Binder variants against the toxin RelE

The target is the bacterial addiction module toxin RelE: MSLPVFFLPEAETDLRDAQAWYDSRAFGLGDRFFAAVDGTVMRIGESPLQFPLVHTNSRRALVRRFPYALYFRVEAAAVFMIACAHTSRDPSRWQSRT

The starting binder is: MSELERLRREAKEHLEGLIEIFRRGGEEEDARLLASERFRERVNLFAAGDLSVESLERLAEGLTEDERILFRLFAIGFRFQVMARRRR

A model of the two together, with the target as the first chain:
């Protein structure tokens, strides 16, 4: 049985900002970014514990074809997406999110 | 129970979970958007269709940008849950 997957509000803000940036760069690029996020969520949901721990209880999955990573926690009742950040950004910006 | 009835139940449960998460996070405006009748109507229509990207984009027409991002996040989580169940 798989756990449900939810986005926390700060991750929603991250994704909104990333989509807006990609839309400003080229027509349709924000949609492609979200499609890549959707595919990454499918991989996380299928095997969440195969992704490496990168901070205490947080795991990292790279968004394919984009320089972004999804950060998530696996809890008893659900998998929570806690951040979506550019791979070059300082991880301390999201590590305080619980 | 029919597959359509199961999809509507799963969509409602996922939406209610998302609303609770945003309320607990202090995001009252987004939680209000998620809880709105117009948002719930689109969730029900999405659940009754083929769960495709095309149907998602069609149902997102006429939504504000804030509503559209929330609808996409709902759809990603809901679709995963349906596909995981169907793989059994």
């Amino acid at each position: 049985m798989s756990l449900p997957v939810f986005f926390l509000p700060e991750a929603e803000t991250d994704l909104r900002d990333a989509q807006a940036w990609y839309d400003s760069r080229a027509f349709g690029l924000g949609d492609r970014f979200f499609a890549a996020v959707d595919g990454t969520v499918m991989r996380i949901g299928e095997s969440p514990l195969q992704f490496p721990l990168v901070h205490t209880n947080s795991r990292r999955a790279l968004v394919r074809r984009f320089p972004y990573a999804l950060y998530f926690r696996v809890e008893a009742a659900a998998v929570f997406m806690i951040a979506c950040a550019h791979t070059s950004r300082d991880p301390s910006r999201w590590q305080s999110r619980t | 129970m029919s597959e359509l009835e199961r999809l509507r139940r799963e969509a409602k449960e996922h939406l209610e979970g998302l609303i609770e998460i945003f309320r607990r996070g202090g995001e009252e405006e987004d939680a209000r958007l998620l809880a709105s009748e117009r948002f719930r109507e689109r969730v029900n229509l999405f659940a009754a269709g083929d769960l495709s990207v095309e149907s998602l984009e069609r149902l997102a027409e006429g939504l504000t940008e804030d509503e559209r991002i929330l609808f996409r996040l709902f759809a990603i989580g809901f679709r995963f849950q349906v596909m995981a169940r169907r793989r059994r």

All structures and binding outcomes here are computed predictions, and none has been measured.

The first trial changes the binder's isoleucine 69 to phenylalanine and alanine 84 to glutamate. Ile69 rests against the target's Glu12, Arg16 and Phe34, while Ala84 grazes its Ser2. With both edits in place, predicted binding is weaker than for the starting design. The binder settles differently, with Phe69 against the target's Leu29, Arg32, Arg65 and Phe66 and Glu84 without a lasting partner. Either edit could be responsible, and neither is kept.

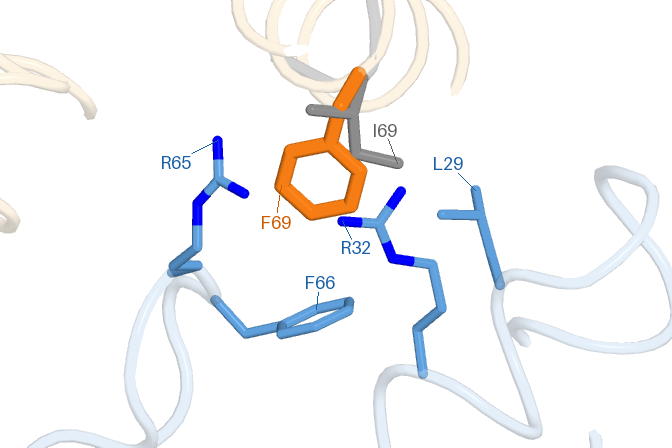
Isoleucine 69 (old, gray) to phenylalanine (new, orange), with the binders superimposed and the target's Leu29, Arg32, Arg65 and Phe66 in blue. Here and below, any dashes link polar atoms that lie close in one sampled model; the description keeps to bonds found in a majority of the models.

The second trial changes arginine 79 to leucine, where the binder has a salt bridge to the target's Asp38. This variant's predicted binding falls far short of the starting design's. It has no reliable placement on the target, plausibly because leucine cannot offer Asp38 a positive charge.

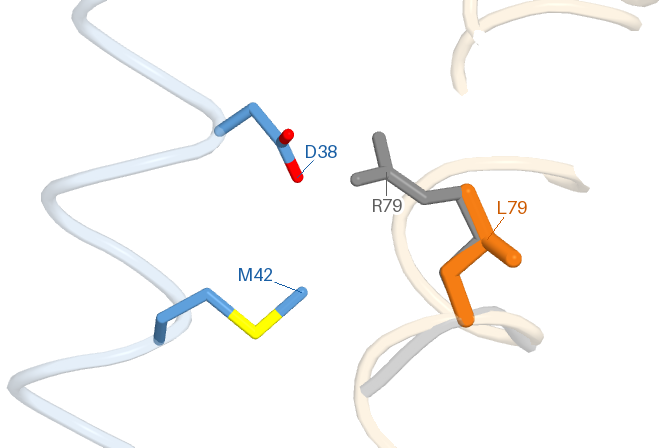
Arginine 79 to leucine, overlaid near the target's Asp38 and Met42.

Next come arginine 72 to isoleucine and glutamine 81 to methionine. The binder's Arg72 hydrogen-bonds to the target's Gln19, pairs with its Asp31 and leans on its Phe34; Gln81 touches the target's Pro4. If you make both edits, predicted binding drops sharply. No dependable complex emerges. Isoleucine branches near the backbone and may fit this helical site poorly, but the two effects cannot be separated.

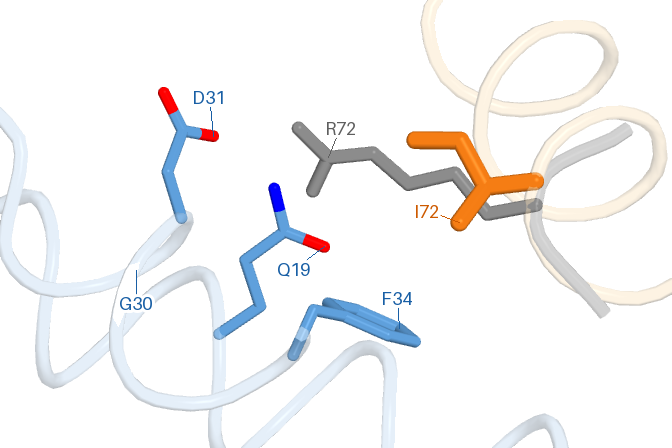
Arginine 72 to isoleucine, overlaid near the target's Gln19, Asp31 and Phe34.

The fourth trial changes the binder's leucine 70 to asparagine and leucine 73 to tryptophan. Both leucines touch the target's Glu12, and Leu73 also meets its Phe7 and Phe34. With these edits engineered in, the target is expected to find the binder a much looser partner. Its position becomes uncertain. Tryptophan may be too bulky here, and asparagine may weaken the helix.

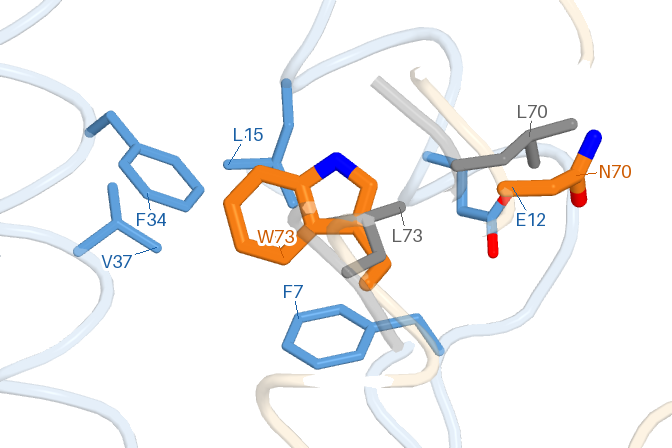
Leucine 73 to tryptophan and leucine 70 to asparagine, with the target's Phe7, Glu12 and Phe34.

The fifth trial pairs leucine 73 to phenylalanine, at that same site, with phenylalanine 80 to tyrosine. The binder's Phe80 lies against the target's Ser2, Val5, Met42 and Gly45. In this variant, the modelled association is far weaker than in the starting design. The contacts cannot be read reliably. A ring at 73 might crowd the target, or the tyrosine hydroxyl might be costly to bury.

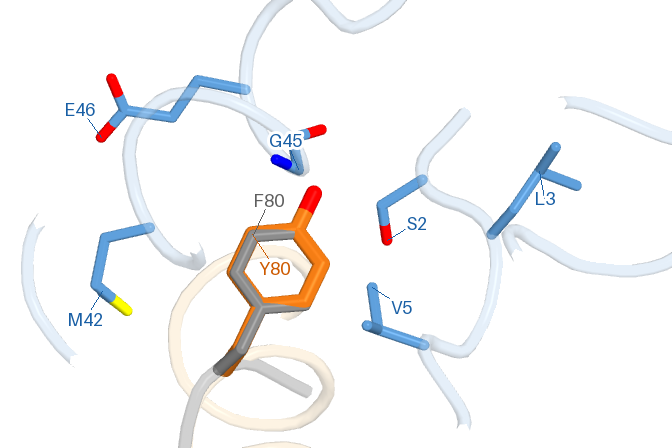
Phenylalanine 80 to tyrosine, with the target's Ser2, Val5, Met42 and Gly45.

The sixth trial changes isoleucine 21 to phenylalanine and aspartate 66 to glutamate. The binder's Ile21 nestles against the target's Phe6, Leu8 and Phe80, and Asp66 pairs with the target's Arg16. The result is a large predicted loss of affinity, with no trustworthy binding arrangement. Since glutamate keeps the charge, crowding by the ring is a reasonable suspect, though it is not tested alone.

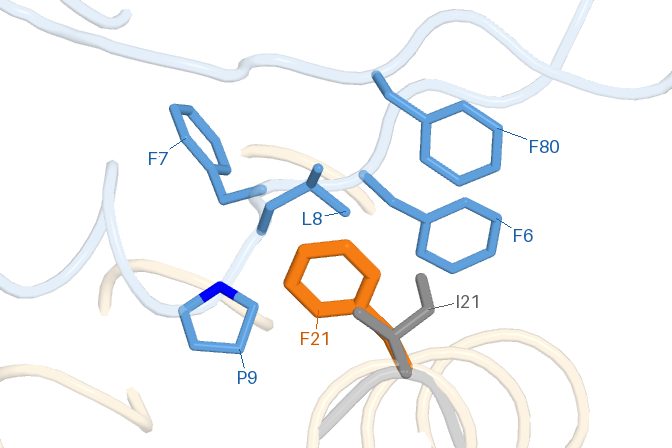
Isoleucine 21 to phenylalanine, overlaid near the target's Phe6, Leu8 and Phe80.

The seventh trial changes the binder's isoleucine 76 to leucine. Ile76 sits among the target's Phe7, Phe34, Asp38 and Val41. With leucine in place, predicted binding is much weaker than for the starting design. Leu76 keeps the other neighbors but loses Val41, and the binder's Ile69 loses the target's Phe34. Leucine and isoleucine are isomers, so the position of the branch probably matters more here than hydrophobicity alone.

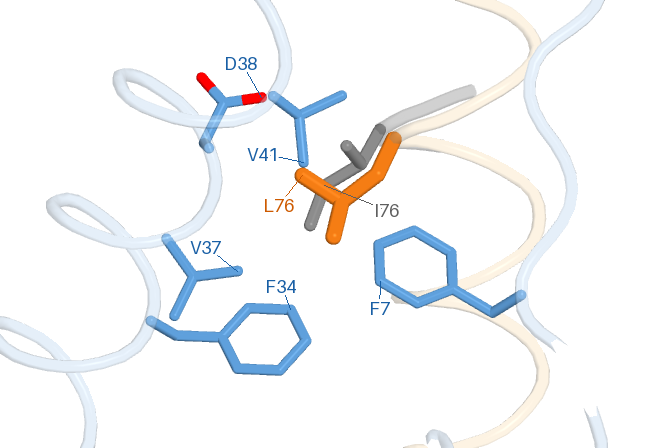
Isoleucine 76 to leucine, with the target's Phe7, Phe34, Asp38 and Val41.

The eighth trial makes the opposite exchange, leucine 73 to isoleucine, where the binder meets the target's Phe7, Glu12 and Phe34. In predicted binding, this variant greatly underperforms the starting design. Ile73 retains Phe7 and Glu12 but no longer reaches Phe34. This site seems to prefer leucine's shape, with its branch farther from the backbone.

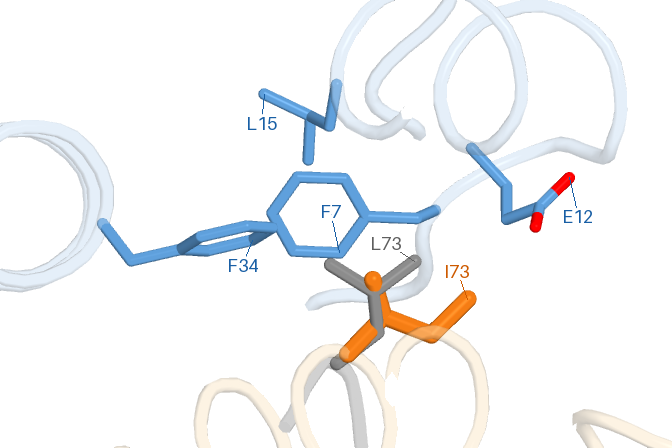
Leucine 73 to isoleucine, with the target's Phe7, Glu12, Leu15 and Phe34.

The ninth trial changes the binder's glutamate 27 to isoleucine and isoleucine 76 to phenylalanine. Glu27, in a loop, touches the target's Pro9, and Ile76 occupies the patch around the target's Phe7 and Val41. If you make these edits, predicted binding goes down steeply. The binder finds no convincing position. An oversized ring at the shape-sensitive position 76 could explain this, although the loop edit may contribute.

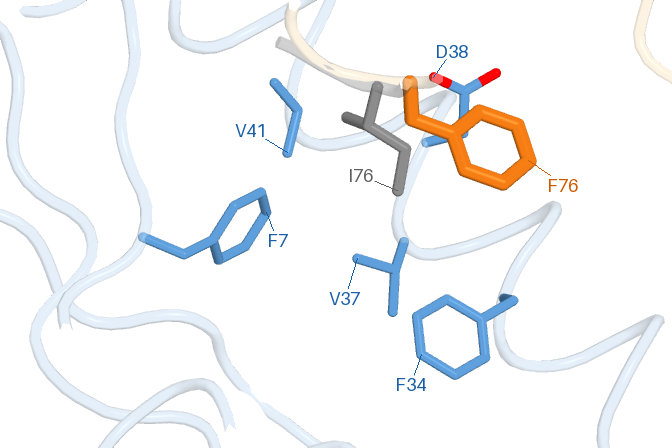
Isoleucine 76 to phenylalanine, overlaid near the target's Phe7, Phe34 and Val41.

The tenth trial changes glutamate 27 to arginine, in the same binder loop beside the target's Pro9. With arginine engineered in, the target is predicted to find this binder a tighter partner than the starting design. Arg27 still touches Pro9, hydrogen-bonds to its backbone and to the target's Thr13, and forms a salt bridge with the target's Glu12. Elsewhere, the binder's Ile21 reaches Pro9 and its Arg68 pairs with the target's Asp31. A long, positive hydrogen-bond donor likely suits this acidic neighborhood. The edit is kept, making this the best design so far.

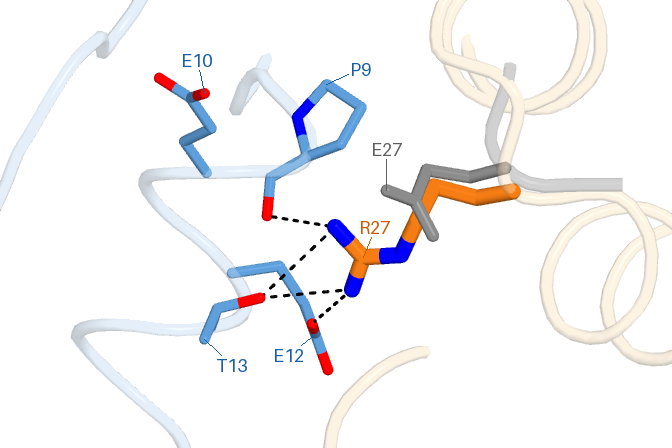
Glutamate 27 to arginine, with the target's Pro9, Glu10, Glu12 and Thr13.

The eleventh trial adds leucine 56 to methionine and arginine 72 to leucine. The binder's Leu56 has no persistent target contact, while Arg72 engages the target's Gln19, Asp31 and Phe34. In this variant, the modelled association is far stronger than in the best design so far. Leu72 keeps only Phe34, and Met56 brushes the target's Asp38. The binder's Val53 and Arg79 now touch the target's Ala35 and Met42, respectively. Leucine may suit the Phe34 ring while the binder's Arg68 satisfies Asp31, but neither edit can be credited alone. Both are carried forward with Arg27.

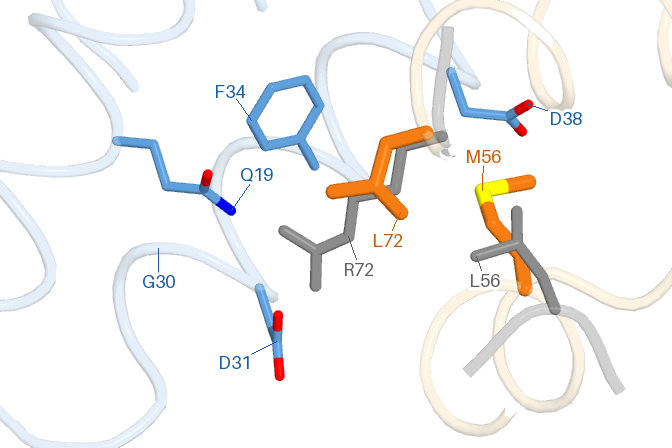
Arginine 72 to leucine and leucine 56 to methionine, with the target's Asp31, Phe34 and Asp38.

The twelfth trial changes the binder's phenylalanine 22 to tyrosine and valine 53 to isoleucine. Phe22 touches the target's Pro9 and Glu12, and Val53 its Ala35. The outcome is a large predicted affinity loss against the best design so far. Tyr22 keeps only Pro9, and Ile53 shifts to the target's Asp38. Contacts come and go elsewhere: the binder's His14 gains a hydrogen bond to the target's Val5 backbone, while Ile21 loses the target's Phe80. Either larger side chain may disturb the fit.

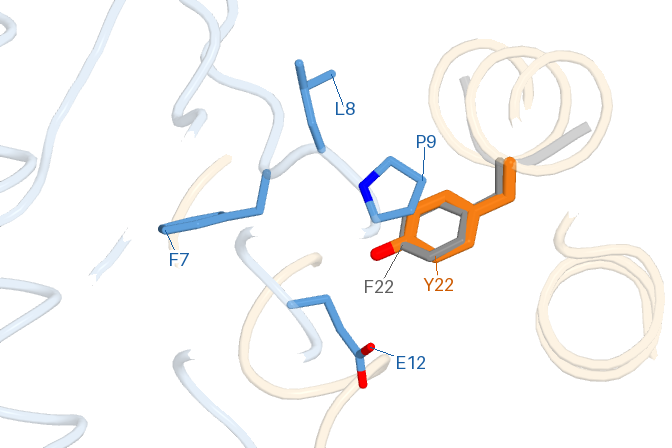
Phenylalanine 22 to tyrosine, with the target's Pro9 and Glu12.

The thirteenth trial changes arginine 27 to leucine, where the binder engages the target's Pro9, Glu12 and Thr13. With leucine in place, predicted binding is far weaker than for the best design so far, and the binder cannot be placed with confidence. Losing the salt bridge and hydrogen bonds probably contributes. The starting glutamate allows a defined complex without them, so a nonpolar group may also be unwelcome here.

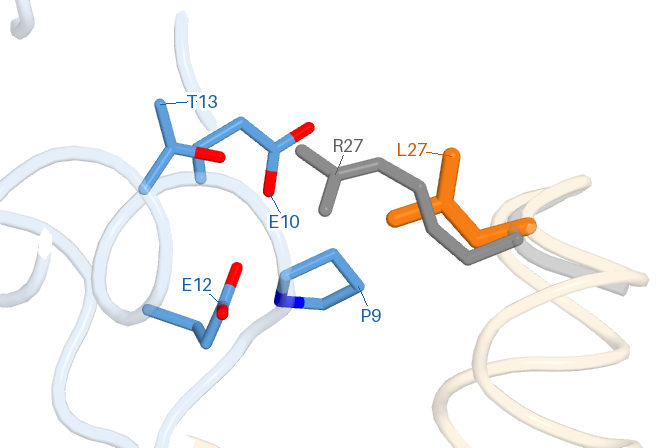
Arginine 27 to leucine, with the target's Pro9, Glu12 and Thr13.

The fourteenth trial changes aspartate 66 to asparagine, at the binder's salt bridge with the target's Arg16. This variant's predicted binding roughly parallels the best design so far. Asn66 only skims Arg16, and the binder's Ile69 loses contact with the target's Leu15. The bridge appears to add little, perhaps because water competes for both charges. Asp66 stays.

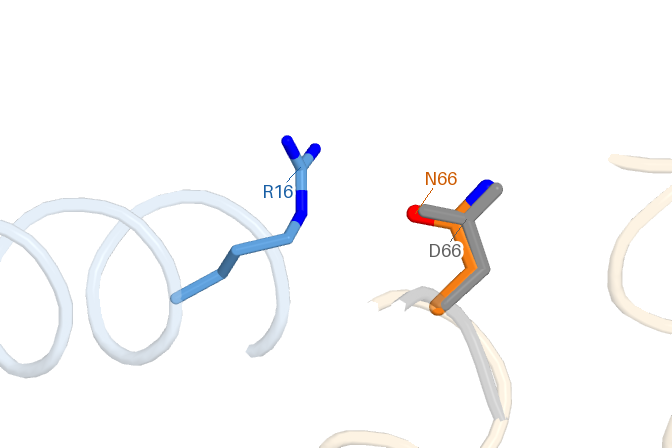
Aspartate 66 to asparagine, with the target's Arg16.

The fifteenth trial changes the binder's alanine 84 to glycine. Ala84 makes only glancing contact with the target's Ser2. If you make this edit, predicted binding falls far below the best design so far. Gly84 still grazes Ser2. The binder's Ile21 and Val53 lose the target's Phe80 and Ala35, while its Leu70 and Leu73 gain the target's Glu12 and Leu15. The local contact does not explain the loss; glycine's flexibility may loosen the helix.

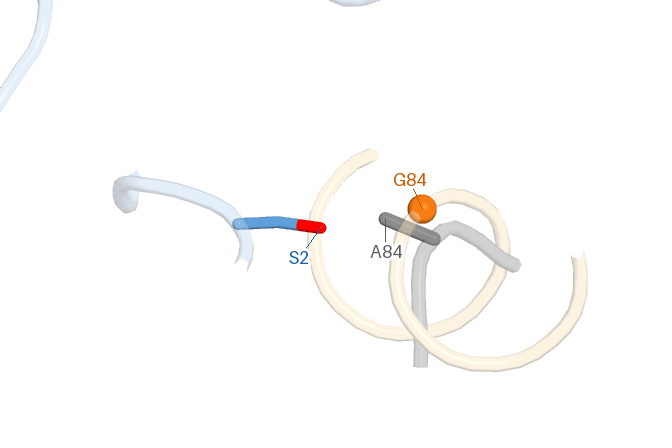
Alanine 84 to glycine, with the target's Ser2.

The sixteenth trial changes histidine 14 to phenylalanine, where the binder's first helix rests on the target's Phe6. With this edit, the target is expected to find the binder a much looser partner than the best design so far. No clear arrangement emerges, so contacts offer no explanation. Histidine's smaller size or polarity may matter.

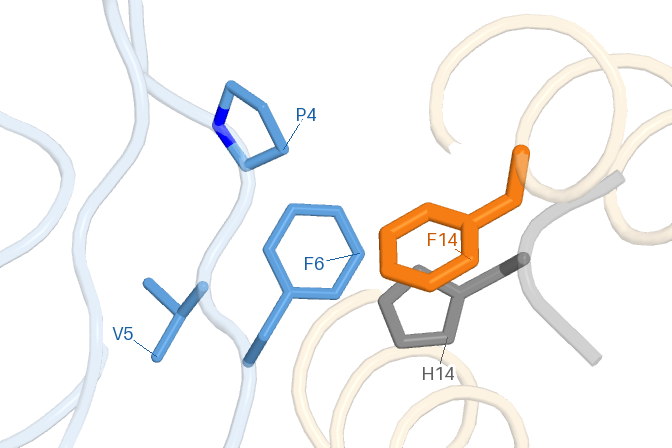
Histidine 14 to phenylalanine, with the target's Pro4, Val5 and Phe6.

The seventeenth trial changes the binder's isoleucine 69 to tyrosine and glycine 77 to tyrosine. Ile69 touches the target's Glu12, Leu15, Arg16 and Phe34, and Gly77 just reaches its Val5. In this variant, the modelled association is much weaker than in the best design so far. Its geometry is uncertain, possibly because one or both rings lack room between the helix and the target.

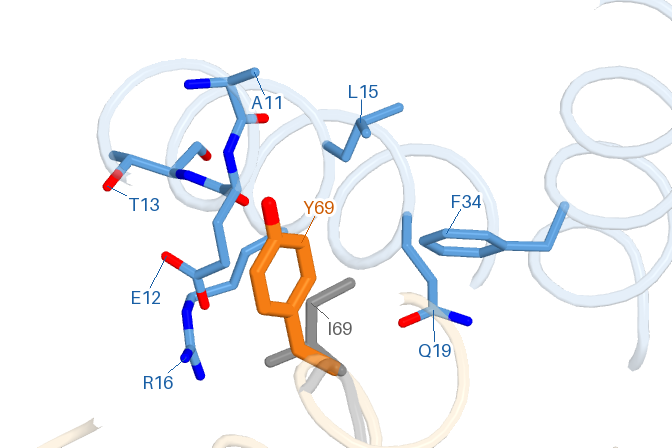
Isoleucine 69 to tyrosine, overlaid near the target's Glu12, Leu15, Arg16 and Phe34.

The eighteenth trial changes the binder's isoleucine 21 to methionine. Ile21 lies against the target's Phe6, Leu8, Pro9 and Phe80. The result is a large predicted affinity loss against the best design so far, with no secure placement. Flexible, unbranched methionine may fill this patch less snugly than compact isoleucine.

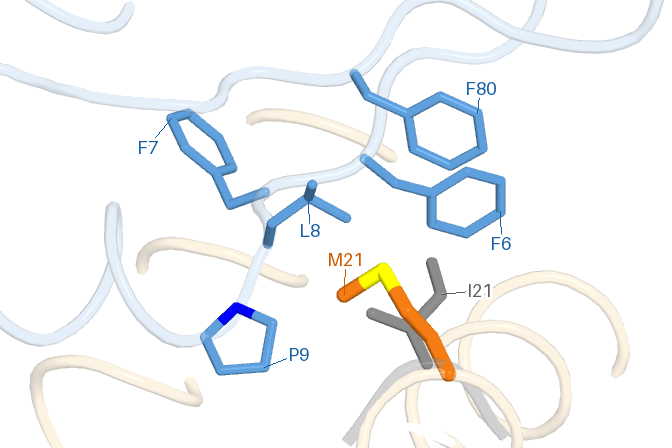
Isoleucine 21 to methionine, overlaid near the target's Phe6, Leu8, Pro9 and Phe80.

The best design overall comes from the eleventh trial and carries glutamate 27 to arginine, leucine 56 to methionine and arginine 72 to leucine. Its interface is modelled with confidence, and its predicted binding is far stronger than that of the starting design.

Its sequence is: MSELERLRREAKEHLEGLIEIFRRGGREEDARLLASERFRERVNLFAAGDLSVESMERLAEGLTEDERILFLLFAIGFRFQVMARRRR

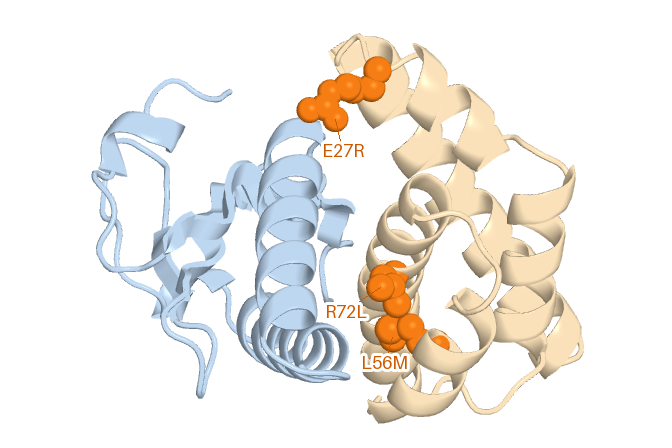
The whole final complex, with the target pale blue, the binder pale orange and the side chains that differ from the start as orange spheres.

Against RelE, the predictions favor a closely fitted hydrophobic helix face. The binder's Ile69, Leu72, Leu73 and Ile76 cover the area around the target's Phe7 and Phe34, and the binder's Phe80 and Met83 extend this face to the target's Met42. Branching matters, with leucine preferred at 73 and isoleucine at 76. On the binder's first helix, His14, Leu18, Ile21 and Phe22 cover the target's stretch from Phe6 to Pro9, with histidine favored over phenylalanine at 14 and isoleucine over methionine at 21.

Around this core, the predictions favor positive side chains facing the target's acids, especially binder Arg27 at Glu12 and Arg79 at Asp38. The binder's Arg68 and Arg87 make similar pairs with the target's Asp31 and Glu46 but are untested, while the charge at binder position 66 seems dispensable. The predictions argue against leucine at 27 or 79, glycine at 84, and new or larger aromatic side chains in the interface, though most of those rings are tried only alongside another edit.